Biochemist: The target is a GNAT family acetyltransferase from Streptomyces sp. PsTaAH-137.

Target sequence: MNCGPNAIRTDTVGTTGLLAVERKESRDVIGYCGLIDTGRGATGEPEIAFELLKRSQRRGYATEASLAVLEWARSSGYERLWATVWDWNTASRRVLAKIGFTETDRKEVDPVRGTTLFVTLRL

Starting minibinder: QEPIEFTGKLTPESFPEMFKKLYKELEENKDDKKEARRIRRSIRTLKLMEKSYKNLKNPIQAGWLEDVDDDDQ

Here is the predicted structure of the unmutated complex.
């Protein structure tokens, strides 16, 4: 194994489902990331989801964790992933766009909480 | 920025085990105030993760865990 000191390895994903994310040197849990099947998409087209501590944002962790999950999904034969995100959550939207997701016409409006955007990525 | 890793799959069964490990670690480090504070912060984060996980029927979206406040000083 020869990844760089800051790289997360795709072989540590190993499965669908949400995975706890820890910082190695600080030895603290900062959230989770992974693939889930919410039933909102076609069979075999899971959603990527992440929730990390707000104080960990702008550090690249969400991007790094998500890219590792994407690489695992690609190597495992998945052809398409989805994600959902609140329209007002600009930081998370930026992460999703950065890793290659694009907006679709599907939206779900909640008059209290906002609009859920559905974004997708062909692998 | 420091390296990250995936340390376990979240399931209803894994949360009790993760808490047990953290509480054991806290007991082993109760005399080290810095370590105890770090571990208590991890326990609070895990509680937030479990709460979010239990609400999976509401769509989990790309987002941020909120409000890990009272031990952050």
């Amino acid at each position: 194994m020869n990844c760089g000191p800051n790289a997360i390895r795709t072989d540590t994903v190993g499965t669908t489902g949400l995975l706890a994310v820890e910082r190695k040197e600080s030895r603290d849990v900062i959230g989770y990331c992974g693939l889930i099947d919410t039933g909102r998409g076609a069979t075999g087209e899971p959603e990527i989801a992440f929730e990390l501590l707000k104080r960990s944002q702008r550090r690249g962790y969400a991007t790094e964790a998500s890219l590792a999950v994407l690489e695992w999904a690609r190597s495992s034969g998945y052809e398409r992933l989805w994600a959902t995100v609140w329209d007002w959550n600009t930081a998370s939207r930026r992460v999703l766009a950065k890793i290659g997701f694009t907006e679709t016409d599907r939206k779900e409006v909640d008059p209290v909480r906002g609009t859920t955007l559905f974004v997708t990525l062909r692998l | 920025q420091e390296p990250i890793e995936f340390t376990g799959k979240l399931t209803p069964e894994s949360f009790p085990e993760m808490f047990k490990k953290l509480y054991k670690e806290l007991e082993e480090n109760k005399d080290d105030k810095k370590e105890a504070r770090r571990i208590r912060r991890s326990i609070r984060t895990l509680k937030l993760m479990e709460k979010s996980y239990k609400n999976l029927k509401n769509p989990i979206q790309a987002g941020w865990l909120e409000d890990v406040d009272d031990d952050d000083q």

All structures and outcomes here come from computed predictions, with no measured affinities behind them. What happens with the binder mutations M49→Y and D72→T?

Structural biologist: That variant underperforms the start by far in silico. Binder M49, in helix 2, nestles against target A20, V29, G31 and Y32, while binder D72 has no stable partner. The variant cannot be placed reliably on the target. A rigid ring may not fit where flexible methionine does, though neither mutation is tested alone.

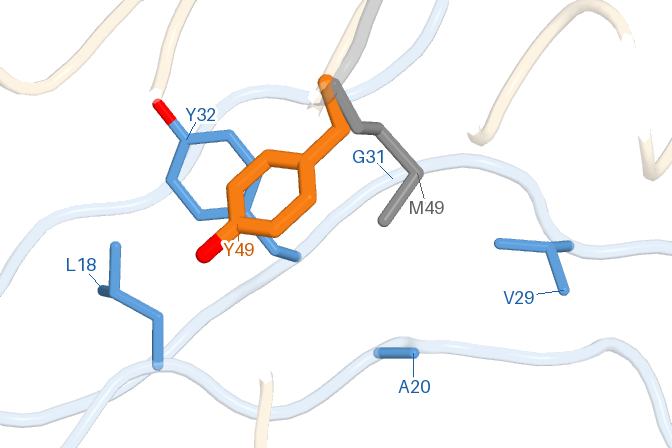
M49→Y beside target A20, V29, G31 and Y32, with the old side chain gray, the new one orange and target residues blue. Throughout, dashed lines are the polar contacts of just the one model drawn; the description keeps to bonds found in a majority of the models.

Biochemist: With the start still the parent, meaning the best design so far, what about L56→E and G63→I?

Structural biologist: It underperforms heavily in silico. Binder loop residue 56 loses its contact with target L18, a nonpolar partner ill suited to glutamate. Binder I63 keeps the backbone hydrogen bond to target F50 and touches E51, but neighboring binder A62 leaves target L96.

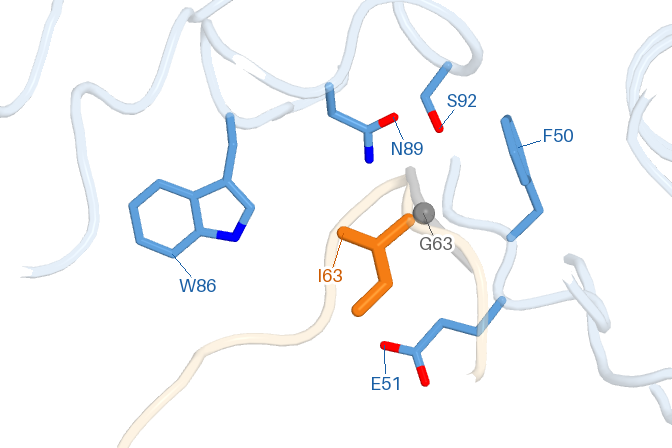
G63→I with target F50, E51, W86, N89 and S92.

Biochemist: And G8→I, R41→Y and P59→W?

Structural biologist: In silico, this greatly underperforms the parent. Binder G8 normally pairs its strand backbone with target A20, binder R41 lies against target R55, and binder P59 grazes target R40. The variant has no dependable placement, so contacts cannot identify the cause.

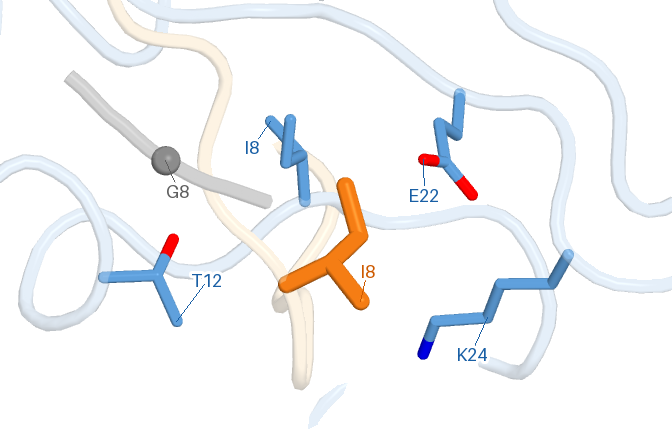
G8→I, overlaid on the parent's pose, with target I8, T12, E22 and K24.

Biochemist: How do S42→N and P59→H fare?

Structural biologist: They outperform the parent in silico, and both carry forward. In helix 2, serine only skims target R27, D28 and V29. The longer asparagine hydrogen-bonds to the backbone of R27 and V29 and rests against D28 and V29, suggesting that an amide suits this loop. Binder H59 bonds through its backbone to target R40. Binder R41 also gains a salt bridge to target D28, while binder E35 loses one to target R27.

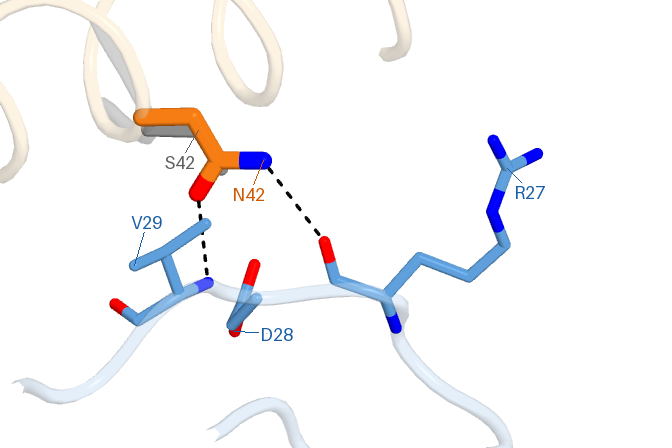
S42→N with target R27, D28 and V29.

Biochemist: On that parent, what do T7→V, N42→W and M49→H do?

Structural biologist: The variant underperforms severely in silico, and its placement is uncertain. Valine lacks the hydroxyl that binder T7 offers target E22, tryptophan removes the amide at binder 42, and histidine puts a polar ring in methionine's largely nonpolar site. Any of these could contribute.

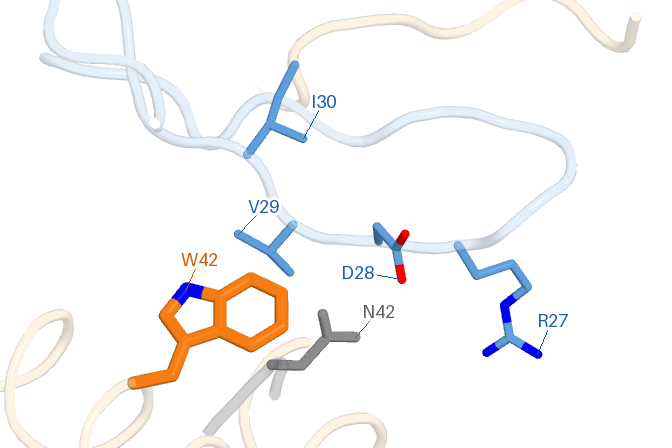
N42→W, overlaid on the parent's pose, with target R27, D28, V29 and I30.

Biochemist: What about I4→L with A62→Y?

Structural biologist: That roughly ties in silico, so the parent stays. In the binder's strand, leucine retains isoleucine's contacts with target V21, Y61 and E64. In its loop, tyrosine trades alanine's contacts with target F50, T84 and V85 for packing against W86 and W88 and backbone bonds to E51 and N89. The loop apparently adjusts to the ring.

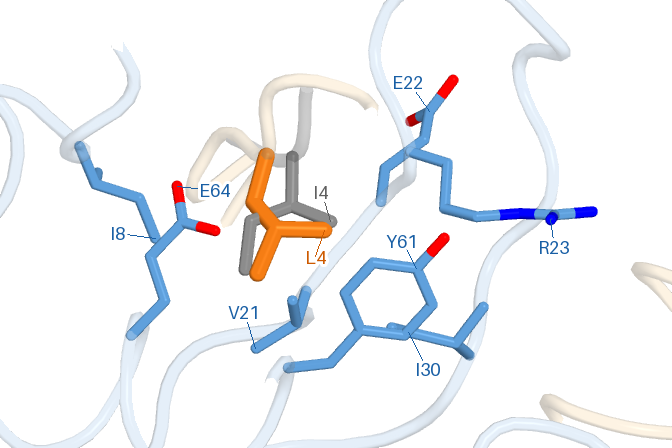
I4→L with target I8, V21, R23, Y61 and E64.

Biochemist: And F6→N, L65→M and D67→W?

Structural biologist: These underperform by a wide margin in silico. Binder F6, on the strand, sits among target L19, V21, A65, A68 and V69, and small, polar asparagine keeps only L19. Binder M65 loses leucine's backbone bonds to target L52 and K54. Binder 67 stays marginal, making the other mutations likelier causes.

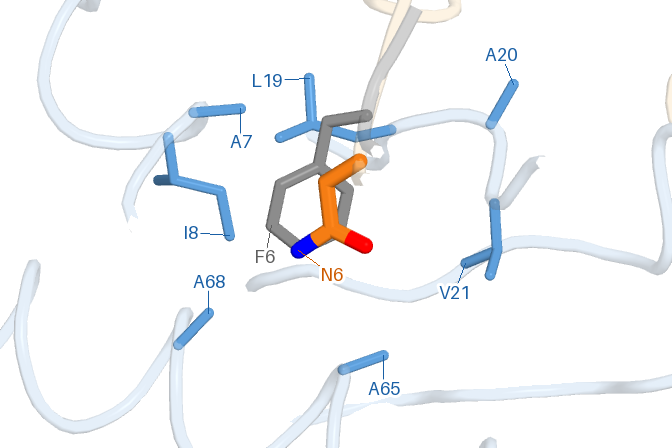
F6→N with target L19, V21, A65 and A68.

Biochemist: What comes of L56→I and I60→P?

Structural biologist: This pair outperforms in silico and becomes the parent. Binder I56 keeps target I36 but releases L18, and binder P60 covers the same target residues as before: T84, V85, W86 and T116. The gains lie nearby, where binder N58 bonds through its backbone to target R113, and binder Q61 meets target E47 and pairs backbones with T84. Proline may stiffen the loop favorably, though its effect is not isolated.

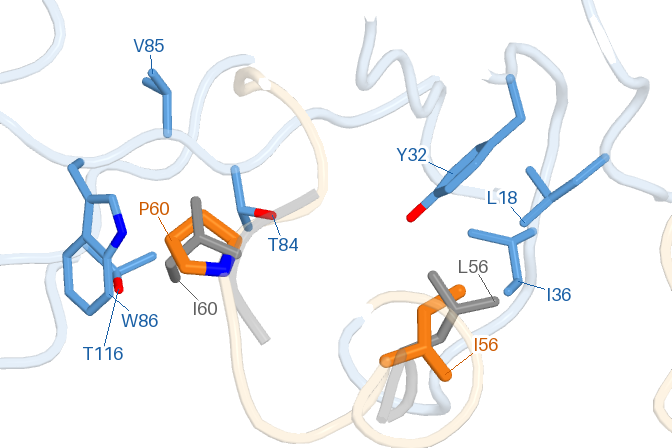
I60→P and L56→I with target L18, I36, T84, V85, W86 and T116.

Biochemist: How about Q1→L, F6→I and M18→K?

Structural biologist: Together they underperform sharply in silico. Binder I6 reaches target C33 but loses V21, A65 and A68, so a branched chain seems unable to span the patch as phenylalanine does. Binder L1 stays against target Y61 without glutamine's hydrogen bond to R59. Binder 18, in helix 1, makes little contact either way.

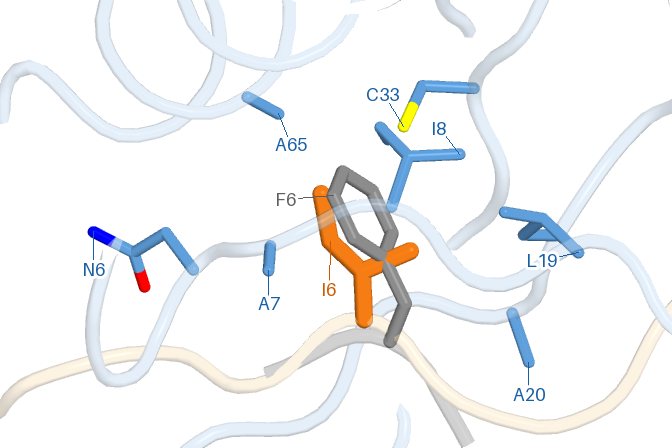
F6→I with target I8, L19, C33 and A65.

Biochemist: And E5→D, S52→R and L65→K?

Structural biologist: The variant greatly underperforms in silico. Binder D5 preserves strand pairing with target E22. Binder R52 swaps hydrogen bonds to target Y32 and E51 for a salt bridge to E51. Binder K65 loses leucine's close packing along target E51 to L53 and its backbone bonds to L52 and K54. Methionine also lost those bonds, so leucine's shape may hold this stretch in place.

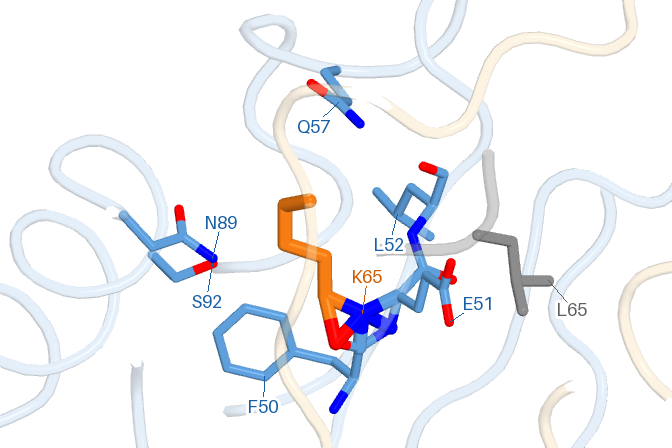
L65→K, with the parent overlaid on the new pose, near target E51, L52 and Q57.

Biochemist: What do E2→R, F6→W and L10→M give?

Structural biologist: They underperform in silico. Reversing the charge at binder 2 removes a salt bridge to target R23 and hydrogen bonds to target E25 and S26. The bulkier binder W6 reaches target C3 and W72 but leaves I8 and V21. Binder M10 keeps leucine's contacts and adds target L19.

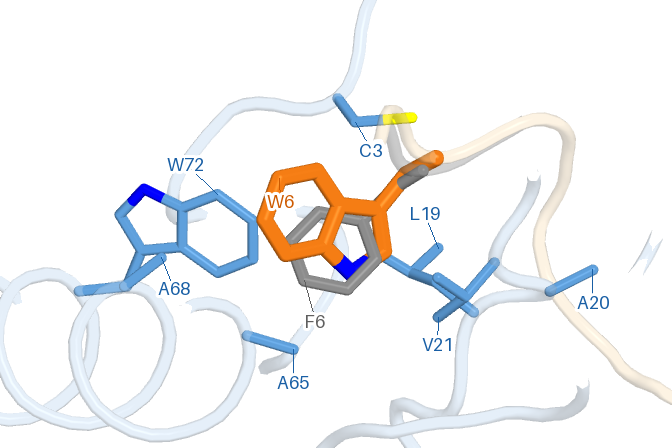
F6→W with target C3, L19, V21, A65, A68 and W72.

Biochemist: What about Q1→G and S52→T?

Structural biologist: The result is about level in silico, and neither is kept. Binder G1 largely lets go of target R59 and Y61. Binder T52 touches target Y32 and E51 without serine's hydrogen bonds, while binder W64 gains a backbone bond to that same glutamate. The lost interactions appear dispensable or offset.

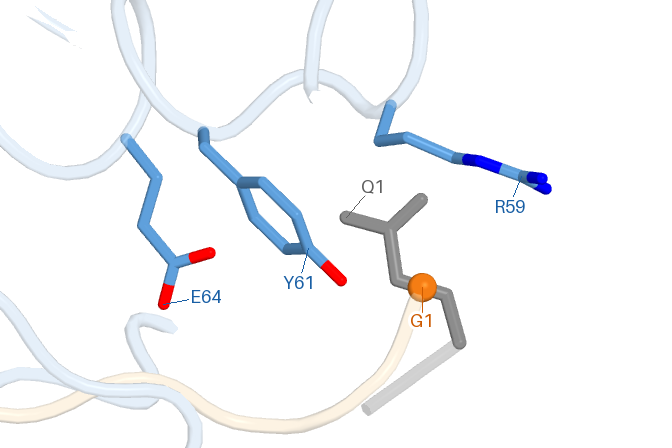
Q1→G with target R59, Y61 and E64.

Biochemist: And F6→Y, P60→Q and D67→W?

Structural biologist: In silico, they underperform by a long way. Binder Y6 bonds to the backbone of target A65 but loses A68, and its hydroxyl may be awkward in this nonpolar site. Binder Q60 gives up proline's packing around target W86 for contact with T38 and a backbone bond to T84. Binder W67 touches target L53 but forfeits a salt bridge to R55.

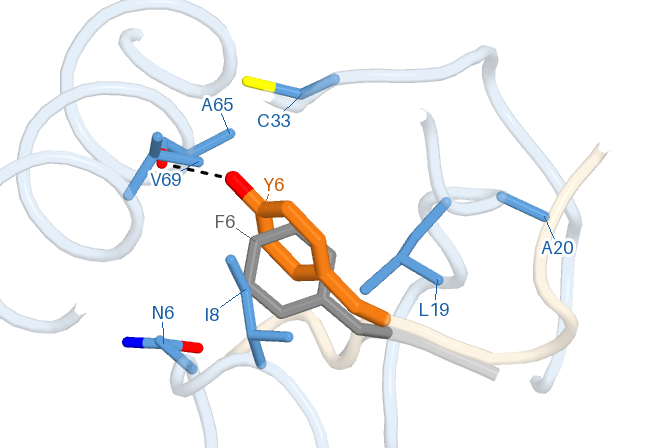
F6→Y with target I8, L19, C33 and A65.

Biochemist: How do L10→F and T45→A compare?

Structural biologist: They strongly underperform the parent in silico. Just past the strand, binder F10 keeps its backbone bond to target L18, but its packing shifts from L18 to A20. In helix 2, binder A45 retains target L53 and loses V29 and I30. One side chain may be too large and the other too small.

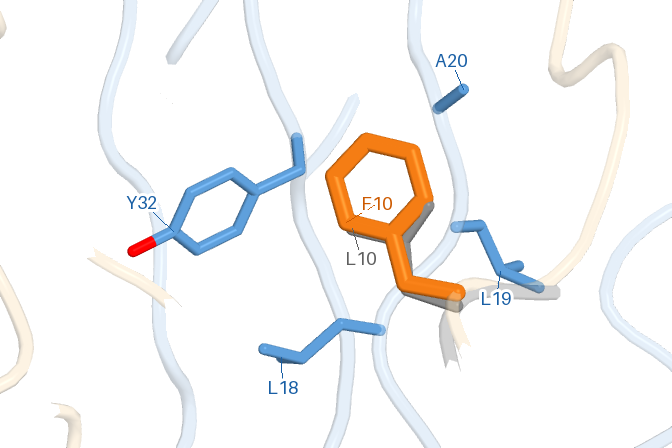
L10→F with target L18, L19, A20 and Y32.

Biochemist: What about Q61→M with A62→Q?

Structural biologist: It roughly matches the parent in silico and is not adopted. Binder M61 takes over alanine 62's contacts with target F50 and L96, while binder Q62 makes backbone bonds to target E51, N89 and S92. Again the loop seems to find a comparable arrangement.

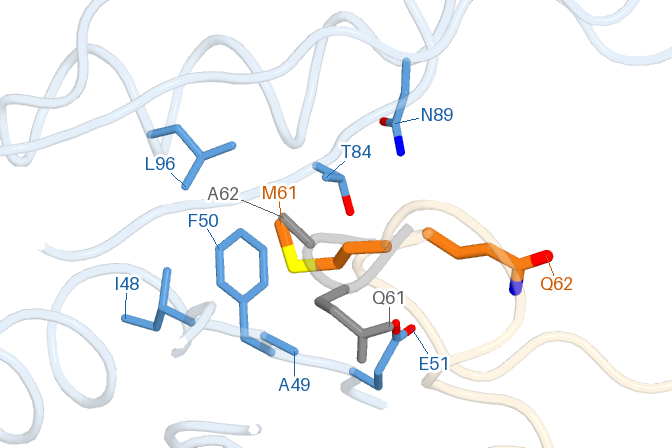
Q61→M and A62→Q with target A49, F50, E51, T84, N89 and L96.

Biochemist: And E17→I, T45→V and W64→E?

Structural biologist: This variant outperforms in silico, so all three enter the parent. Binder V45, a nonpolar match for threonine's shape, keeps target V29 and L53. Binder E64 still lies against target K54 and Q57, where its negative charge may suit the lysine, though no salt bridge appears. Nearby, binder G63 and D67 gain hydrogen bonds to target S92 and K54, respectively. Binder 17, in helix 1, has no lasting contact before or after. The credit cannot be divided.

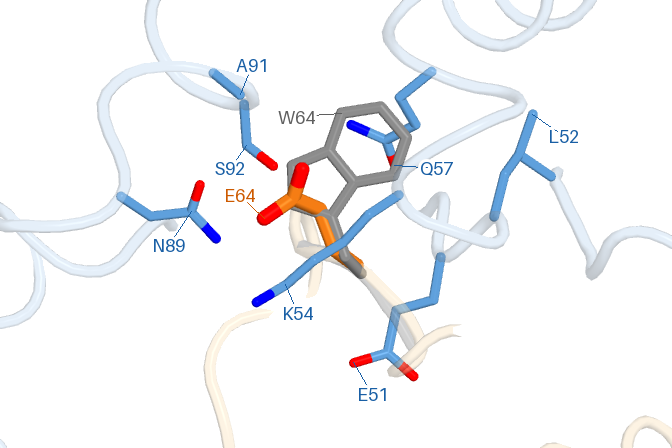
W64→E with target K54, Q57, N89 and S92.

Biochemist: What follows from L10→I and A62→G?

Structural biologist: The pair underperforms in silico. Both residues keep their backbone bonds, but binder I10 exchanges target Y32 for L19, and binder G62 loses alanine's packing against target F50, V85 and L96. Glycine may also loosen the loop.

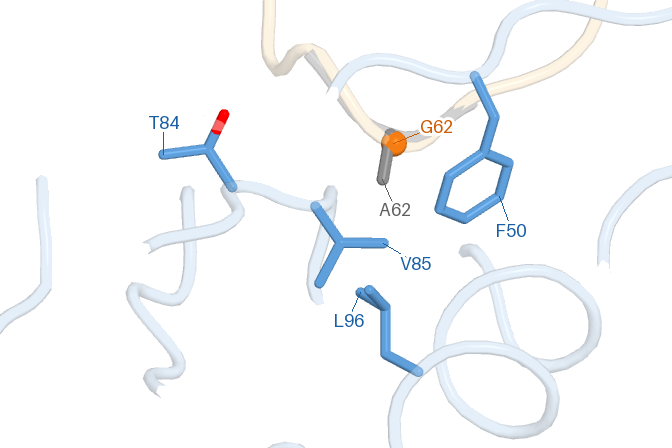
A62→G with target F50, T84, V85 and L96.

Biochemist: How about R38→K, I56→F and E66→A?

Structural biologist: That combination underperforms in silico. In helix 2, binder K38 loses arginine's hydrogen bond to the backbone of target R27, and in the tail, binder A66 cannot keep the salt bridge to target K54. Binder F56 adds target L18 alongside I36, apparently without making up for those losses.

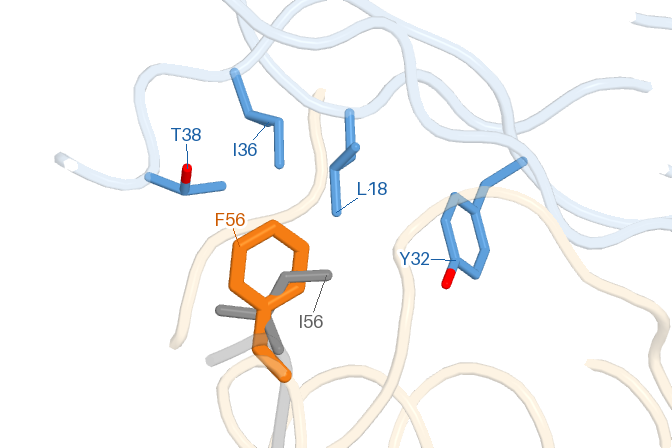
I56→F with target L18, Y32, I36 and T38.

Biochemist: And E2→D with H59→K?

Structural biologist: They are about even with the parent in silico, so it stands. Binder D2 keeps the charge and the salt bridge to target R23. Where histidine made only glancing contact, binder K59 gains hydrogen bonds to target Y32 and R40 and a salt bridge to E51. The contacts do not explain why this brings no benefit.

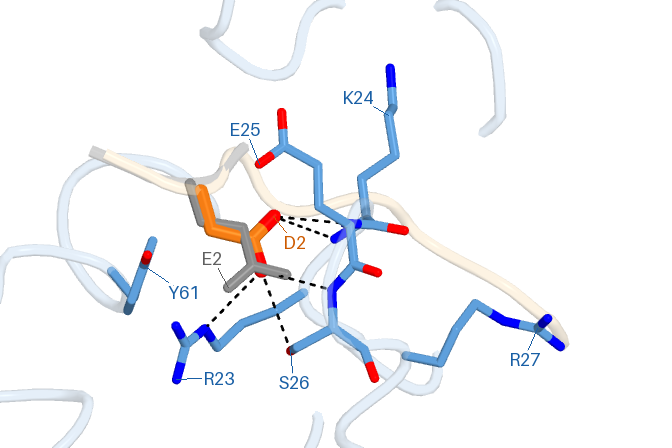
E2→D with target R23, K24, E25, S26 and Y61.

Biochemist: Which design is best overall?

Structural biologist: The one carrying E17→I, S42→N, T45→V, L56→I, P59→H, I60→P and W64→E. It far outperforms the start in silico, with a confidently predicted interface.

Its sequence: QEPIEFTGKLTPESFPIMFKKLYKELEENKDDKKEARRIRRNIRVLKLMEKSYKNIKNHPQAGELEDVDDDDQ

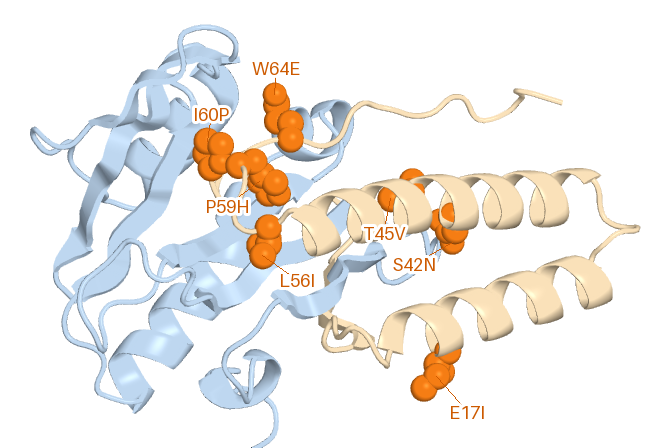
The whole final complex, with the target pale blue, the binder pale orange and side chains that differ from the start as orange spheres.

Biochemist: What does this target want from a binder?

Structural biologist: The mutations come in groups, so individual preferences are inferences. The predictions favor a binder strand and flanking residues that pair backbones along target L18 to K24. On the binder, that stretch does best with an acid at 2, isoleucine or leucine at 4, phenylalanine at 6 and leucine at 10. In binder helix 2, they favor R38 and N42 for hydrogen bonds to the target backbone around R27, with nonpolar V45 and M49 for the surface around target V29.

In the binder's long loop, they favor I56 against target I36, P60 against target W86, and L65 along target E51 to L53. Binder acids at 64, 66 and 67 complement target K54 and R55. Binder 61 and 62 tolerate some substitutions.

The binder changes to avoid, by these predictions, are replacing F6, L10 or L65, putting rings at 42 or 49, and trimming 45 to alanine or 62 to glycine. Replacing the glycines at 8 and 63 with something bulky also looks risky.